A loop leucine lies at the heart of this site on the target, a flavodoxin-like domain-containing protein from Actinomycetota. The starting design, a 71-residue minibinder, lays its second helix across it.

Target sequence: MRTLVVYESMFGSTRLVAEAIARGAADAGEAQALPVARADAEDLTGYDLVVVGGPTHLHGMSRPSSRRGAEQTAAKPGADETLEPGATETGVREWLSTLPSVHGRAAAFDTRRHAPALLTGRASNGIGKGLRHRGYDLVAESESFLVDKKSCLEPGEEARAEQWGRALAGTR

Starting design: SLDLLDDEEKERILKNWYKMFLILYNAAKAGKIDKEFEEYFELLIEEIPFFIKVVEIDEEMKKEEEERRRQ

In silico complex, binder last:
């Protein structure tokens, strides 16, 4: 079993989730997490499972304008958030639009604030739709991992991500 | 849904929601409504200014793109 986890992360929490998912999936074979910028060079046909995730911006996947907006917010005096390298570059939305049509197995996840999904939205819904549009079969319901107002993962979410990755890679 | 409205109408609706949620947030802080809703109102109050900022950046990006096409 070979699993690839492709992630977009602006402040680090989605990267931590992606890395935890990969650790869990590694129980069933090989797994790695790559930022979306490095996934362009990957041959996705070499993987049995492709897991894709990103932060939730305004009910959906990030956009160039929302990434620039988040960058500007992080630059304000008093902000606690530090941008990941390449945070304002290509995101999951753009990457999904460039995927070739294939047949494969996939799953989607997001990070979002701890509130009802109706209030925050779920980027994983759009990610899942994009994957289906490219011919992937979604092997599980999409999952959200929760962050606080400082974009830090809430307690227990990293462990929960690892268990989710283990469950995904254990399915047929 | 908000996705079916034009950007000007979306901005107006969200500014009105912002004012309403600010009132509700202050009421929760003062103990006039159930405190468990305080975090949800706080989240909504934070998201509306971010949405407005993103709309403005979208408009700037569209103007920059149109100028490049004219040259």
């Amino acid at each position: 079993m070979r699993t690839l986890v492709v992630y977009e992360s602006m402040f680090g929490s989605t990267r931590l989730v992606a890395e935890a998912i990969a650790r869990g999936a590694a129980d069933a074979g090989e797994a790695q997490a790559l930022p979306v910028a490095r996934a362009d060079a990957e041959d996705l046909t070499g993987y049995d499972l492709v897991v894709v995730g990103g932060p939730t911006h305004l009910h959906g996947m990030s956009r160039p304008s929302s990434r620039r907006g988040a960058e500007q917010t992080a630059a304000k005096p008093g902000a606690d958030e530090t941008l990941e390298p390449g945070a304002t570059e290509t995101g999951v939305r753009e990457w999904l639009s460039t995927l070739p049509s294939v047949h494969g197995r996939a799953a989607a996840f997001d990070t979002r604030r701890h509130a009802p999904a109706l209030l925050t939205g779920r980027a994983s819904n759009g990610i899942g739709k994009g994957l289906r549009h490219r011919g992937y079969d979604l092997v599980a319901e999409s999952e959200s991992f929760l962050v606080d107002k400082k974009s830090c993962l809430e307690p227990g979410e990293e462990a929960r991500a690892e268990q989710w990755g283990r469950a995904l890679a254990g399915t047929r | 849904s908000l996705d079916l409205l034009d950007d000007e109408e979306k901005e107006r609706i969200l500014k009105n929601w912002y004012k309403m949620f600010l009132i509700l947030y202050n009421a929760a802080k003062a103990g006039k409504i159930d405190k468990e809703f305080e975090e949800y109102f706080e989240l909504l109050i934070e998201e509306i200014p971010f949405f407005i900022k993103v709309v403005e950046i979208d408009e700037e990006m569209k103007k920059e793109e149109e100028e490049r096409r004219r040259q």

That leucine, target Leu58, is flanked by a helix carrying Ser65, Ser66 and Gly69 and by a hydrophobic patch of Ala115, Pro116 and Leu119. All structures and outcomes here come from prediction, not measurement.

## Step 1: Positions 53, 54, 57

The swaps are Lys53→Ser/Val54→Tyr/Ile57→Asn. Binder Lys53 hydrogen-bonds to target Gln72, Val54 rests on target Leu58, Ser65 and Ser66, and Ile57 meets target Ser65 and Arg68. Predicted binding is much weaker, with no reliable pose. Tyrosine may not fit valine's space, though any of the swaps could contribute.

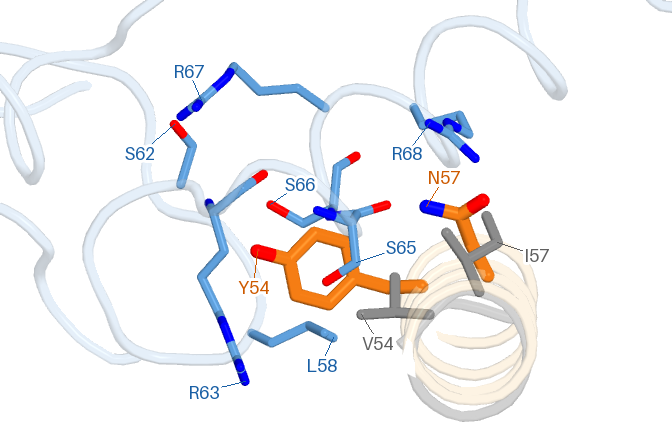
Val54→Tyr/Ile57→Asn overlaid on the earlier pose, with old side chains gray, new ones orange, and target residues including Leu58, Ser65 and Arg68 blue. Throughout, dashed lines are the polar contacts of just the one model drawn; the text follows the consensus of the predictions, so the two can differ.

## Step 2: Positions 40, 57, 58

Tyr40→Gln/Ile57→Val/Asp58→Met changes the ring on the target's hydrophobic patch, the isoleucine against its helix, and the aspartate bonded to its Arg63 and Ser65. Computed binding goes down, and the binder's placement is uncertain. Losing aromatic packing or the aspartate's polar bonds could explain it.

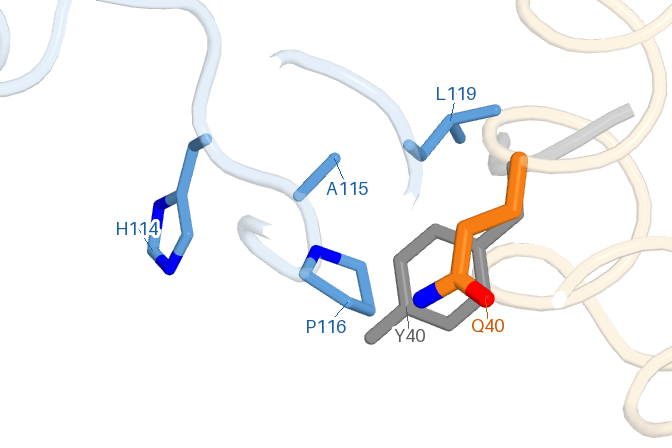
Tyr40→Gln beside target Ala115, Pro116 and Leu119.

## Step 3: Positions 42, 47, 51

Next comes Glu42→Lys/Glu47→Asp/Phe51→Ile. Binder Glu42 forms a salt bridge with target Lys149, while Glu47 grazes target Leu58 and Phe51 presses against it. The model finds this variant far less likely to bind and cannot place it reliably. Charge repulsion and poorer cover for Leu58 are plausible causes.

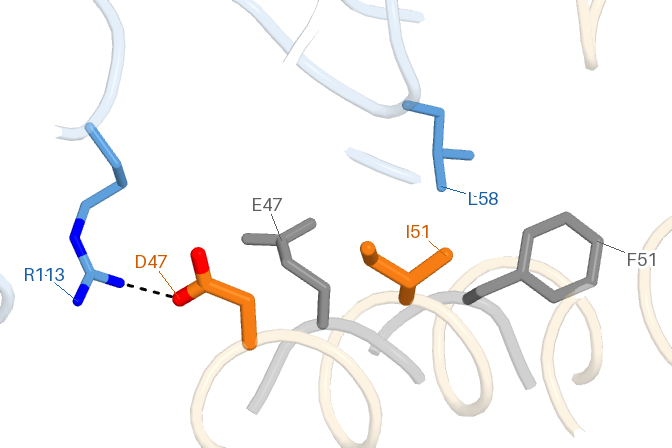
Phe51→Ile/Glu47→Asp with target Leu58 and Arg113.

## Step 4: Positions 47, 54, 58

Glu47→Trp/Val54→Leu/Asp58→Glu enlarges side chains that face target Leu58, Arg63, Ser65 and Ser66. Computed binding drops sharply, leaving no trustworthy pose. Even conservative additions may crowd closely packed helices, although the tryptophan could also be responsible.

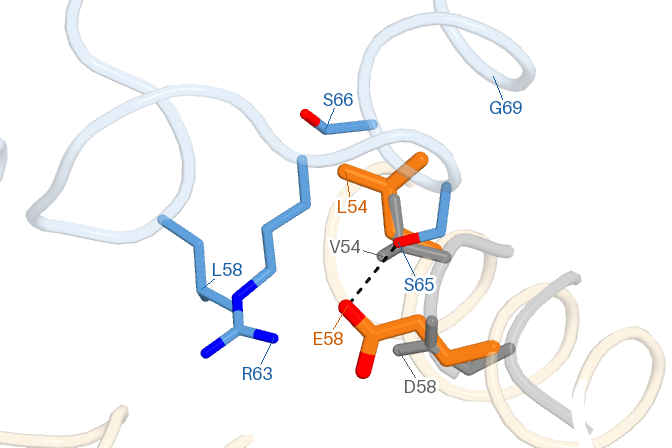
Val54→Leu/Asp58→Glu near target Leu58, Arg63 and Ser65.

## Step 5: Positions 40, 43, 50

The swaps are Tyr40→Gln/Leu43→Lys/Phe50→Ile. Binder Tyr40 covers the hydrophobic patch, Leu43 leans on target Arg113, and Phe50 nestles among target Leu58, Ser66, Gly69 and Ala70. The set is predicted to destabilize the complex greatly. No dependable pose emerges, but removing both rings and putting lysine near arginine are likely liabilities.

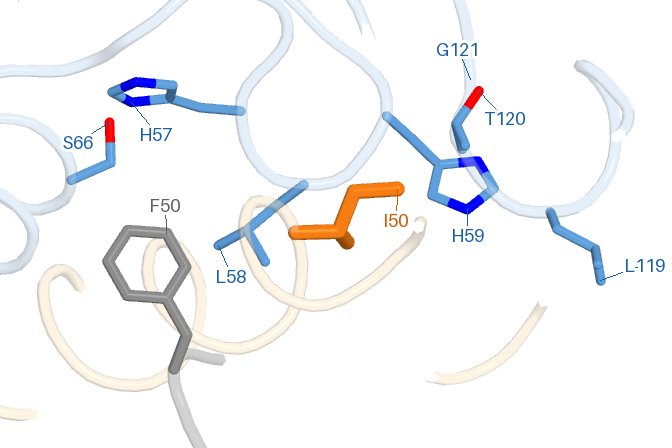
Phe50→Ile overlaid on the earlier pose, near target His57, Leu58 and Ser66.

## Step 6: Positions 43, 46, 50

Leu43→Ile/Glu46→Trp/Phe50→Val replaces the leucine against target Arg113, the glutamate salt-bridged to it, and the ring over target Gly69. Predicted binding is far weaker, and the pose is unresolved. Tryptophan cannot supply the salt bridge, and valine probably underfills the space above the glycine.

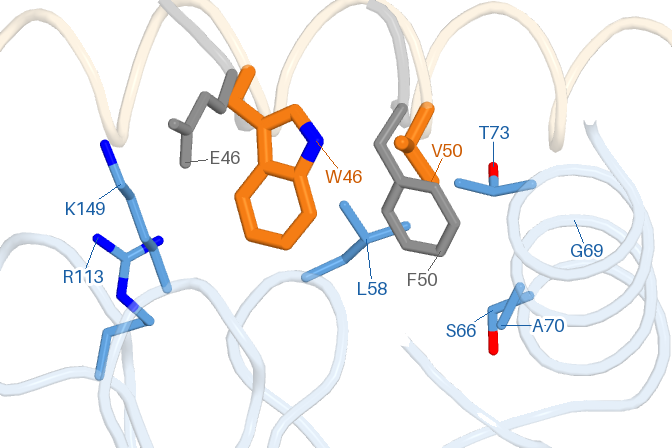
Phe50→Val/Glu46→Trp with target Leu58, Gly69 and Arg113.

## Step 7: Positions 1, 17, 47

The starting design now receives Ser1→Gly/Trp17→Phe/Glu47→Gln. Binder Ser1 and Trp17 have no lasting target contact, and Glu47 only brushes target Leu58. Computed binding goes up greatly, and this becomes the working design.

Binder Phe17 lightly touches target Leu58, His59 and Leu119, and Gln47 still grazes Leu58. Binder Asp3 gains a backbone hydrogen bond to target Arg63 and contact with Arg93, though near the like-charged Glu94. The salt bridge to target Lys149 disappears, as does some packing. A smaller ring and a neutral amide may let the first helix and the loop before it settle against the target, but no swap is isolated.

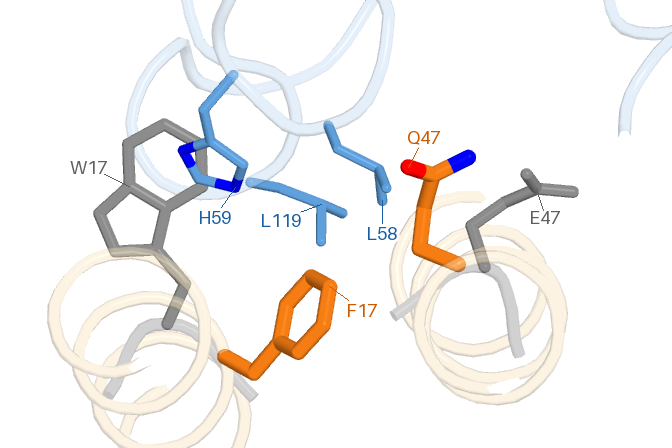
Trp17→Phe/Glu47→Gln near target Leu58, His59 and Leu119, with the old binder overlaid on the new pose.

## Step 8: Positions 5, 13, 47

Leu5→Trp/Ile13→Gln/Gln47→Met alters residues touching target Arg63, His59 and, faintly, Leu58, respectively. Predicted binding is weaker. Binder Trp5 reaches target Leu58, and Gln13 and Met47 engage target His59, but binder Asn16 and Lys19 leave target Leu118. The new contacts may come at the cost of shifting the first helix.

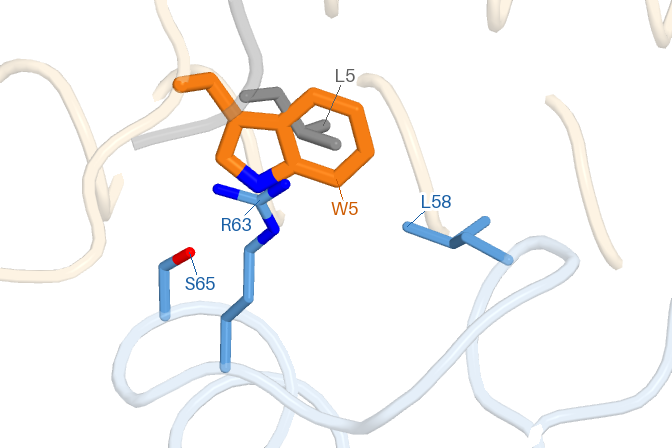
Leu5→Trp beside target Leu58, Arg63 and Ser65.

## Step 9: Positions 5, 54, 58

Next is Leu5→Phe/Val54→Ala/Asp58→Glu. Binder Leu5 lies against target Arg63, Val54 sits by target Leu58 and Ser66, and Asp58 hydrogen-bonds to target Ser65. Computed binding falls steeply, without a credible pose. Alanine may leave a gap, and glutamate may overreach the serine.

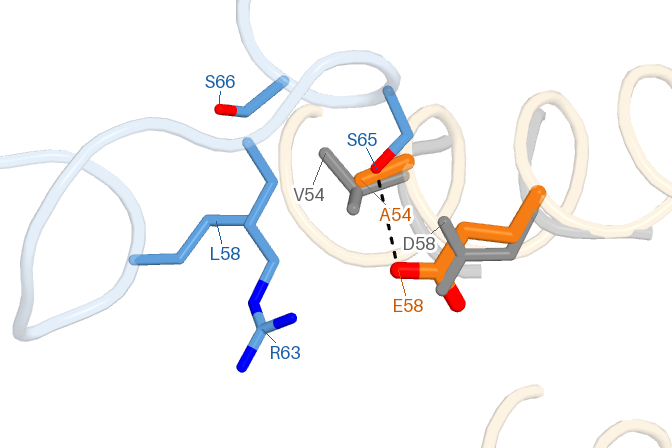
Val54→Ala/Asp58→Glu with target Leu58, Ser65 and Ser66.

## Step 10: Positions 40, 50, 54

Tyr40→Leu/Phe50→Trp/Val54→Ser changes the ring on target Ala115 and Pro116 and the pair between target Leu58 and the neighboring helix. By the model, binding is much less likely. The pose is uncertain, but tryptophan may be too bulky and serine too polar for these spaces.

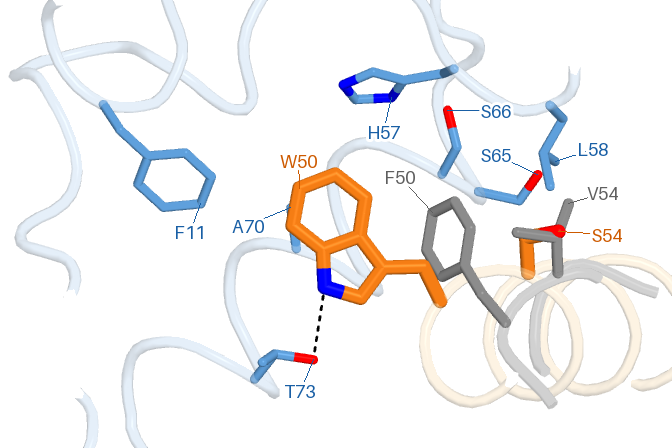
Phe50→Trp/Val54→Ser near target Leu58, Ser66 and Ala70.

## Step 11: Positions 40, 50, 57

The swaps are Tyr40→Phe/Phe50→Thr/Ile57→Leu. The outgoing residues sit on target Pro116, Gly69 and Arg68, respectively, and on their neighbors. Predicted binding is much weaker, with no settled placement. Small, polar threonine is the most drastic change and thus the leading suspect.

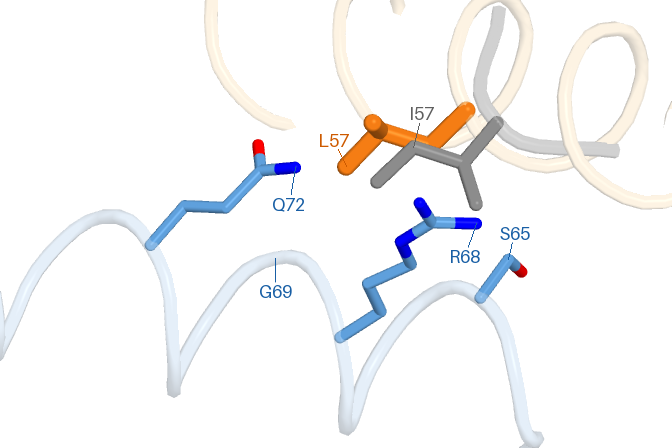
Ile57→Leu beside target Ser65 and Arg68.

## Step 12: Positions 5, 42, 51

Leu5→Met/Glu42→Lys/Phe51→Leu replaces the leucine on target Arg63, a now unpaired glutamate, and a ring on target Leu58. This is predicted to destabilize the complex severely. Binder Leu51 keeps its contact, but Met5 and Asp3 disengage, and Lys42 approaches target Lys149. A loosened binder loop and charge repulsion may both contribute.

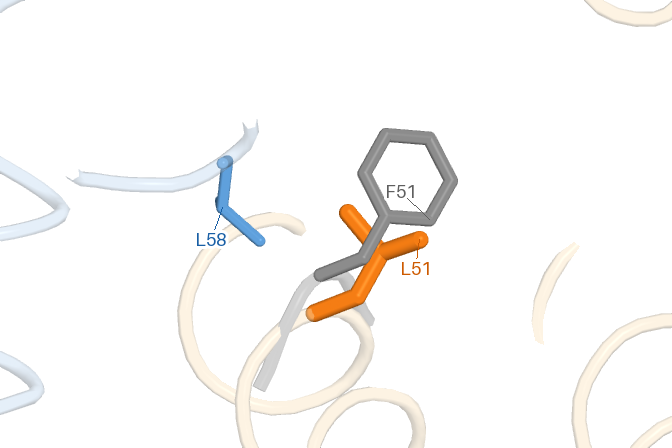
Phe51→Leu against target Leu58.

## Step 13: Positions 16, 17, 61

This step makes Asn16→Ser/Phe17→Met/Met61→Phe. Binder Asn16 hydrogen-bonds to target His59 and touches Leu118, binder Phe17 skims the surface nearby, and Met61 covers target Pro64, Ser65 and Arg68. Computed binding goes far down. Binder Phe61 retains those partners, while Ser16, Met17 and Asp3 lose theirs, suggesting that the cost lies around the first helix.

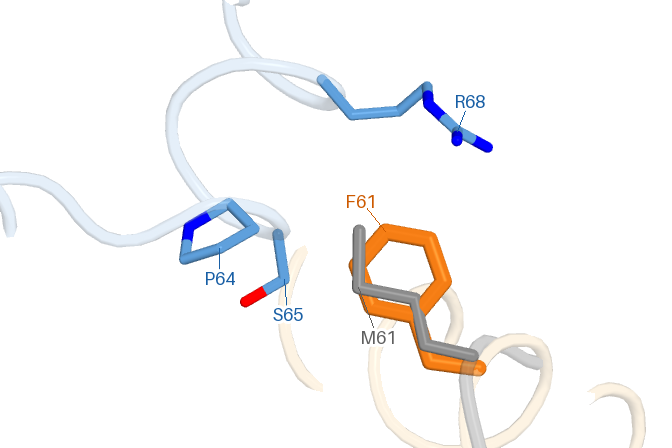
Met61→Phe against target Pro64, Ser65 and Arg68.

## Step 14: Positions 33, 40, 57

Next comes Ile33→Met/Tyr40→Trp/Ile57→Leu. Binder Ile33 makes no persistent contact, Tyr40 rests on target Ala115 and Pro116, and Ile57 meets target Ser65 and Arg68. Predicted binding is stronger, and all three swaps enter the working design.

Binder Trp40 and Leu57 keep the same partners, Met33 stays off the interface, and Leu44 loses target Leu119. These contacts do not explain the gain, though a broader ring may cover the proline better. Leu57 is evidently acceptable here, which points to the other swaps in step 11.

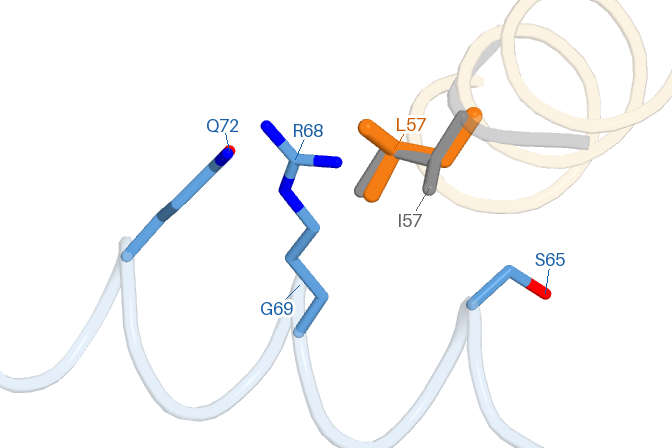
Ile57→Leu with target Ser65, Arg68, Gly69 and Gln72.

## Step 15: Positions 4, 12, 62

In Leu4→Pro/Arg12→Ser/Lys62→Leu, only the leucine has a steady contact, a backbone hydrogen bond to target Arg63. Computed binding is essentially unchanged, and the working design stays. Proline keeps the bond, presumably through its carbonyl. Binder Asp3 gains a salt bridge to target Arg93, without evident net benefit.

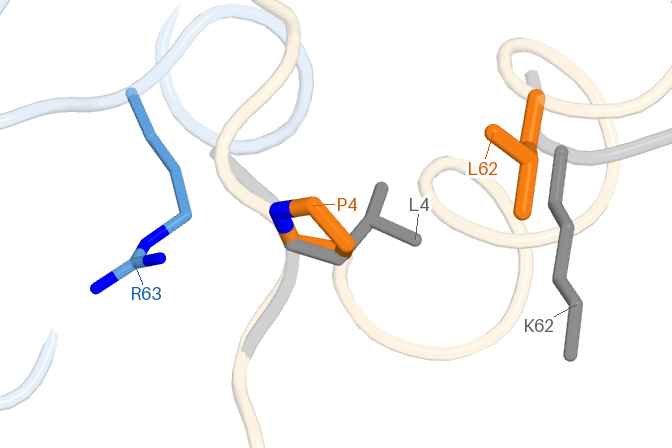
Leu4→Pro/Lys62→Leu with target Arg63.

## Step 16: Positions 2, 4, 41

The swaps are Leu2→Pro/Leu4→Pro/Phe41→Lys. Binder Leu2 brushes target Pro64, Leu4 bonds to target Arg63, and Phe41 has no stable target partner. Predicted binding is far weaker. Neither proline holds the target, although binder Trp40, Leu44 and Gln47 gain contact with target Leu119. Since Pro4 is tolerated in step 15, the added proline may distort the loop, or lysine may disturb the binder's own packing.

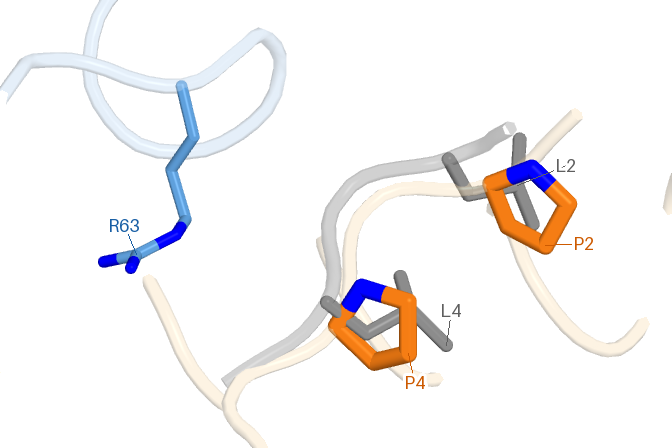
Leu4→Pro/Leu2→Pro with target Arg63.

## Step 17: Positions 3, 13, 50

Asp3→Glu/Ile13→Arg/Phe50→Tyr changes the aspartate by target Arg63 and Arg93, the isoleucine on target Leu58 and His59, and the ring over target Gly69. The variant is much less likely to bind, by the model. Binder Tyr50 adds hydrogen bonds to target His57 and Ser66, but binder Arg13 lands near both target arginines. The first helix loses packing on target Pro116 and Leu118, perhaps through that repulsion.

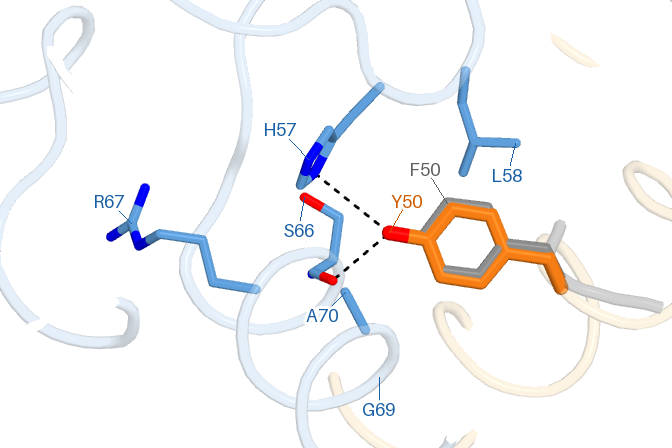
Phe50→Tyr among target His57, Leu58, Ser66 and Gly69.

## Step 18: Positions 4, 38, 61

Leu4→Pro/Glu38→Gln/Met61→Leu replaces the leucine bonded to target Arg63, a glutamate off the interface, and the methionine on target Pro64, Ser65 and Arg68. Predicted binding holds about level, and the swaps are not kept. Binder Leu61 loses target Arg68, while Pro4 keeps its bond and Asp3 pairs with target Arg93. These changes may be minor or may cancel.

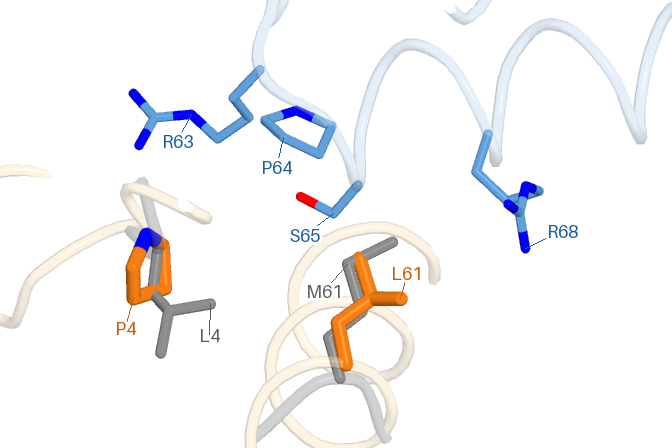
Met61→Leu/Leu4→Pro near target Arg63, Pro64, Ser65 and Arg68.

## What the target favors

The best design comes from step 14 and carries Ser1→Gly/Trp17→Phe/Ile33→Met/Tyr40→Trp/Glu47→Gln/Ile57→Leu. Its interface is confidently modelled, and its predicted binding is much stronger than the starting design's.

Final design: GLDLLDDEEKERILKNFYKMFLILYNAAKAGKMDKEFEEWFELLIEQIPFFIKVVELDEEMKKEEEERRRQ

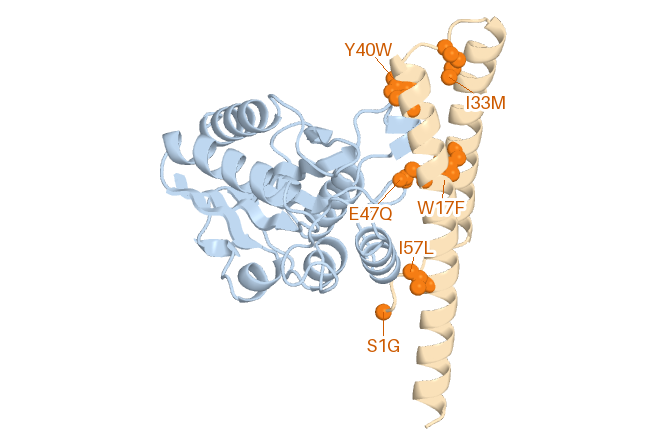
The final complex, with the target pale blue, the binder pale orange, and side chains that differ from the start as orange spheres.

Because swaps come in groups, each positional preference is an inference. The predictions favor closely fitted hydrophobic side chains around target Leu58: binder Phe50, Phe51 and Val54. Along the target helix, they favor binder Lys53 and Asp58 for hydrogen bonds, leucine at 57, and methionine or leucine at 61. A broad aromatic at binder position 40 suits target Ala115 and Pro116, while binder Leu43 and Glu46 give target Arg113 packing and a countercharge.

The predictions also favor an engaged first helix, with binder Ile13, Asn16, Lys19 and Met20 spanning target His59 and the Leu118 patch, and Phe17 and neutral Gln47 close by. Target Arg63 is held by the binder's backbone at 3 and 4, its Leu5 and its acidic Glu9. Designs fare worse in the model when their swaps resize binder positions 50 or 54, replace Asp58, detach the N-terminal loop, or put positive charge at 13, 42 or 43, near the target's basic residues.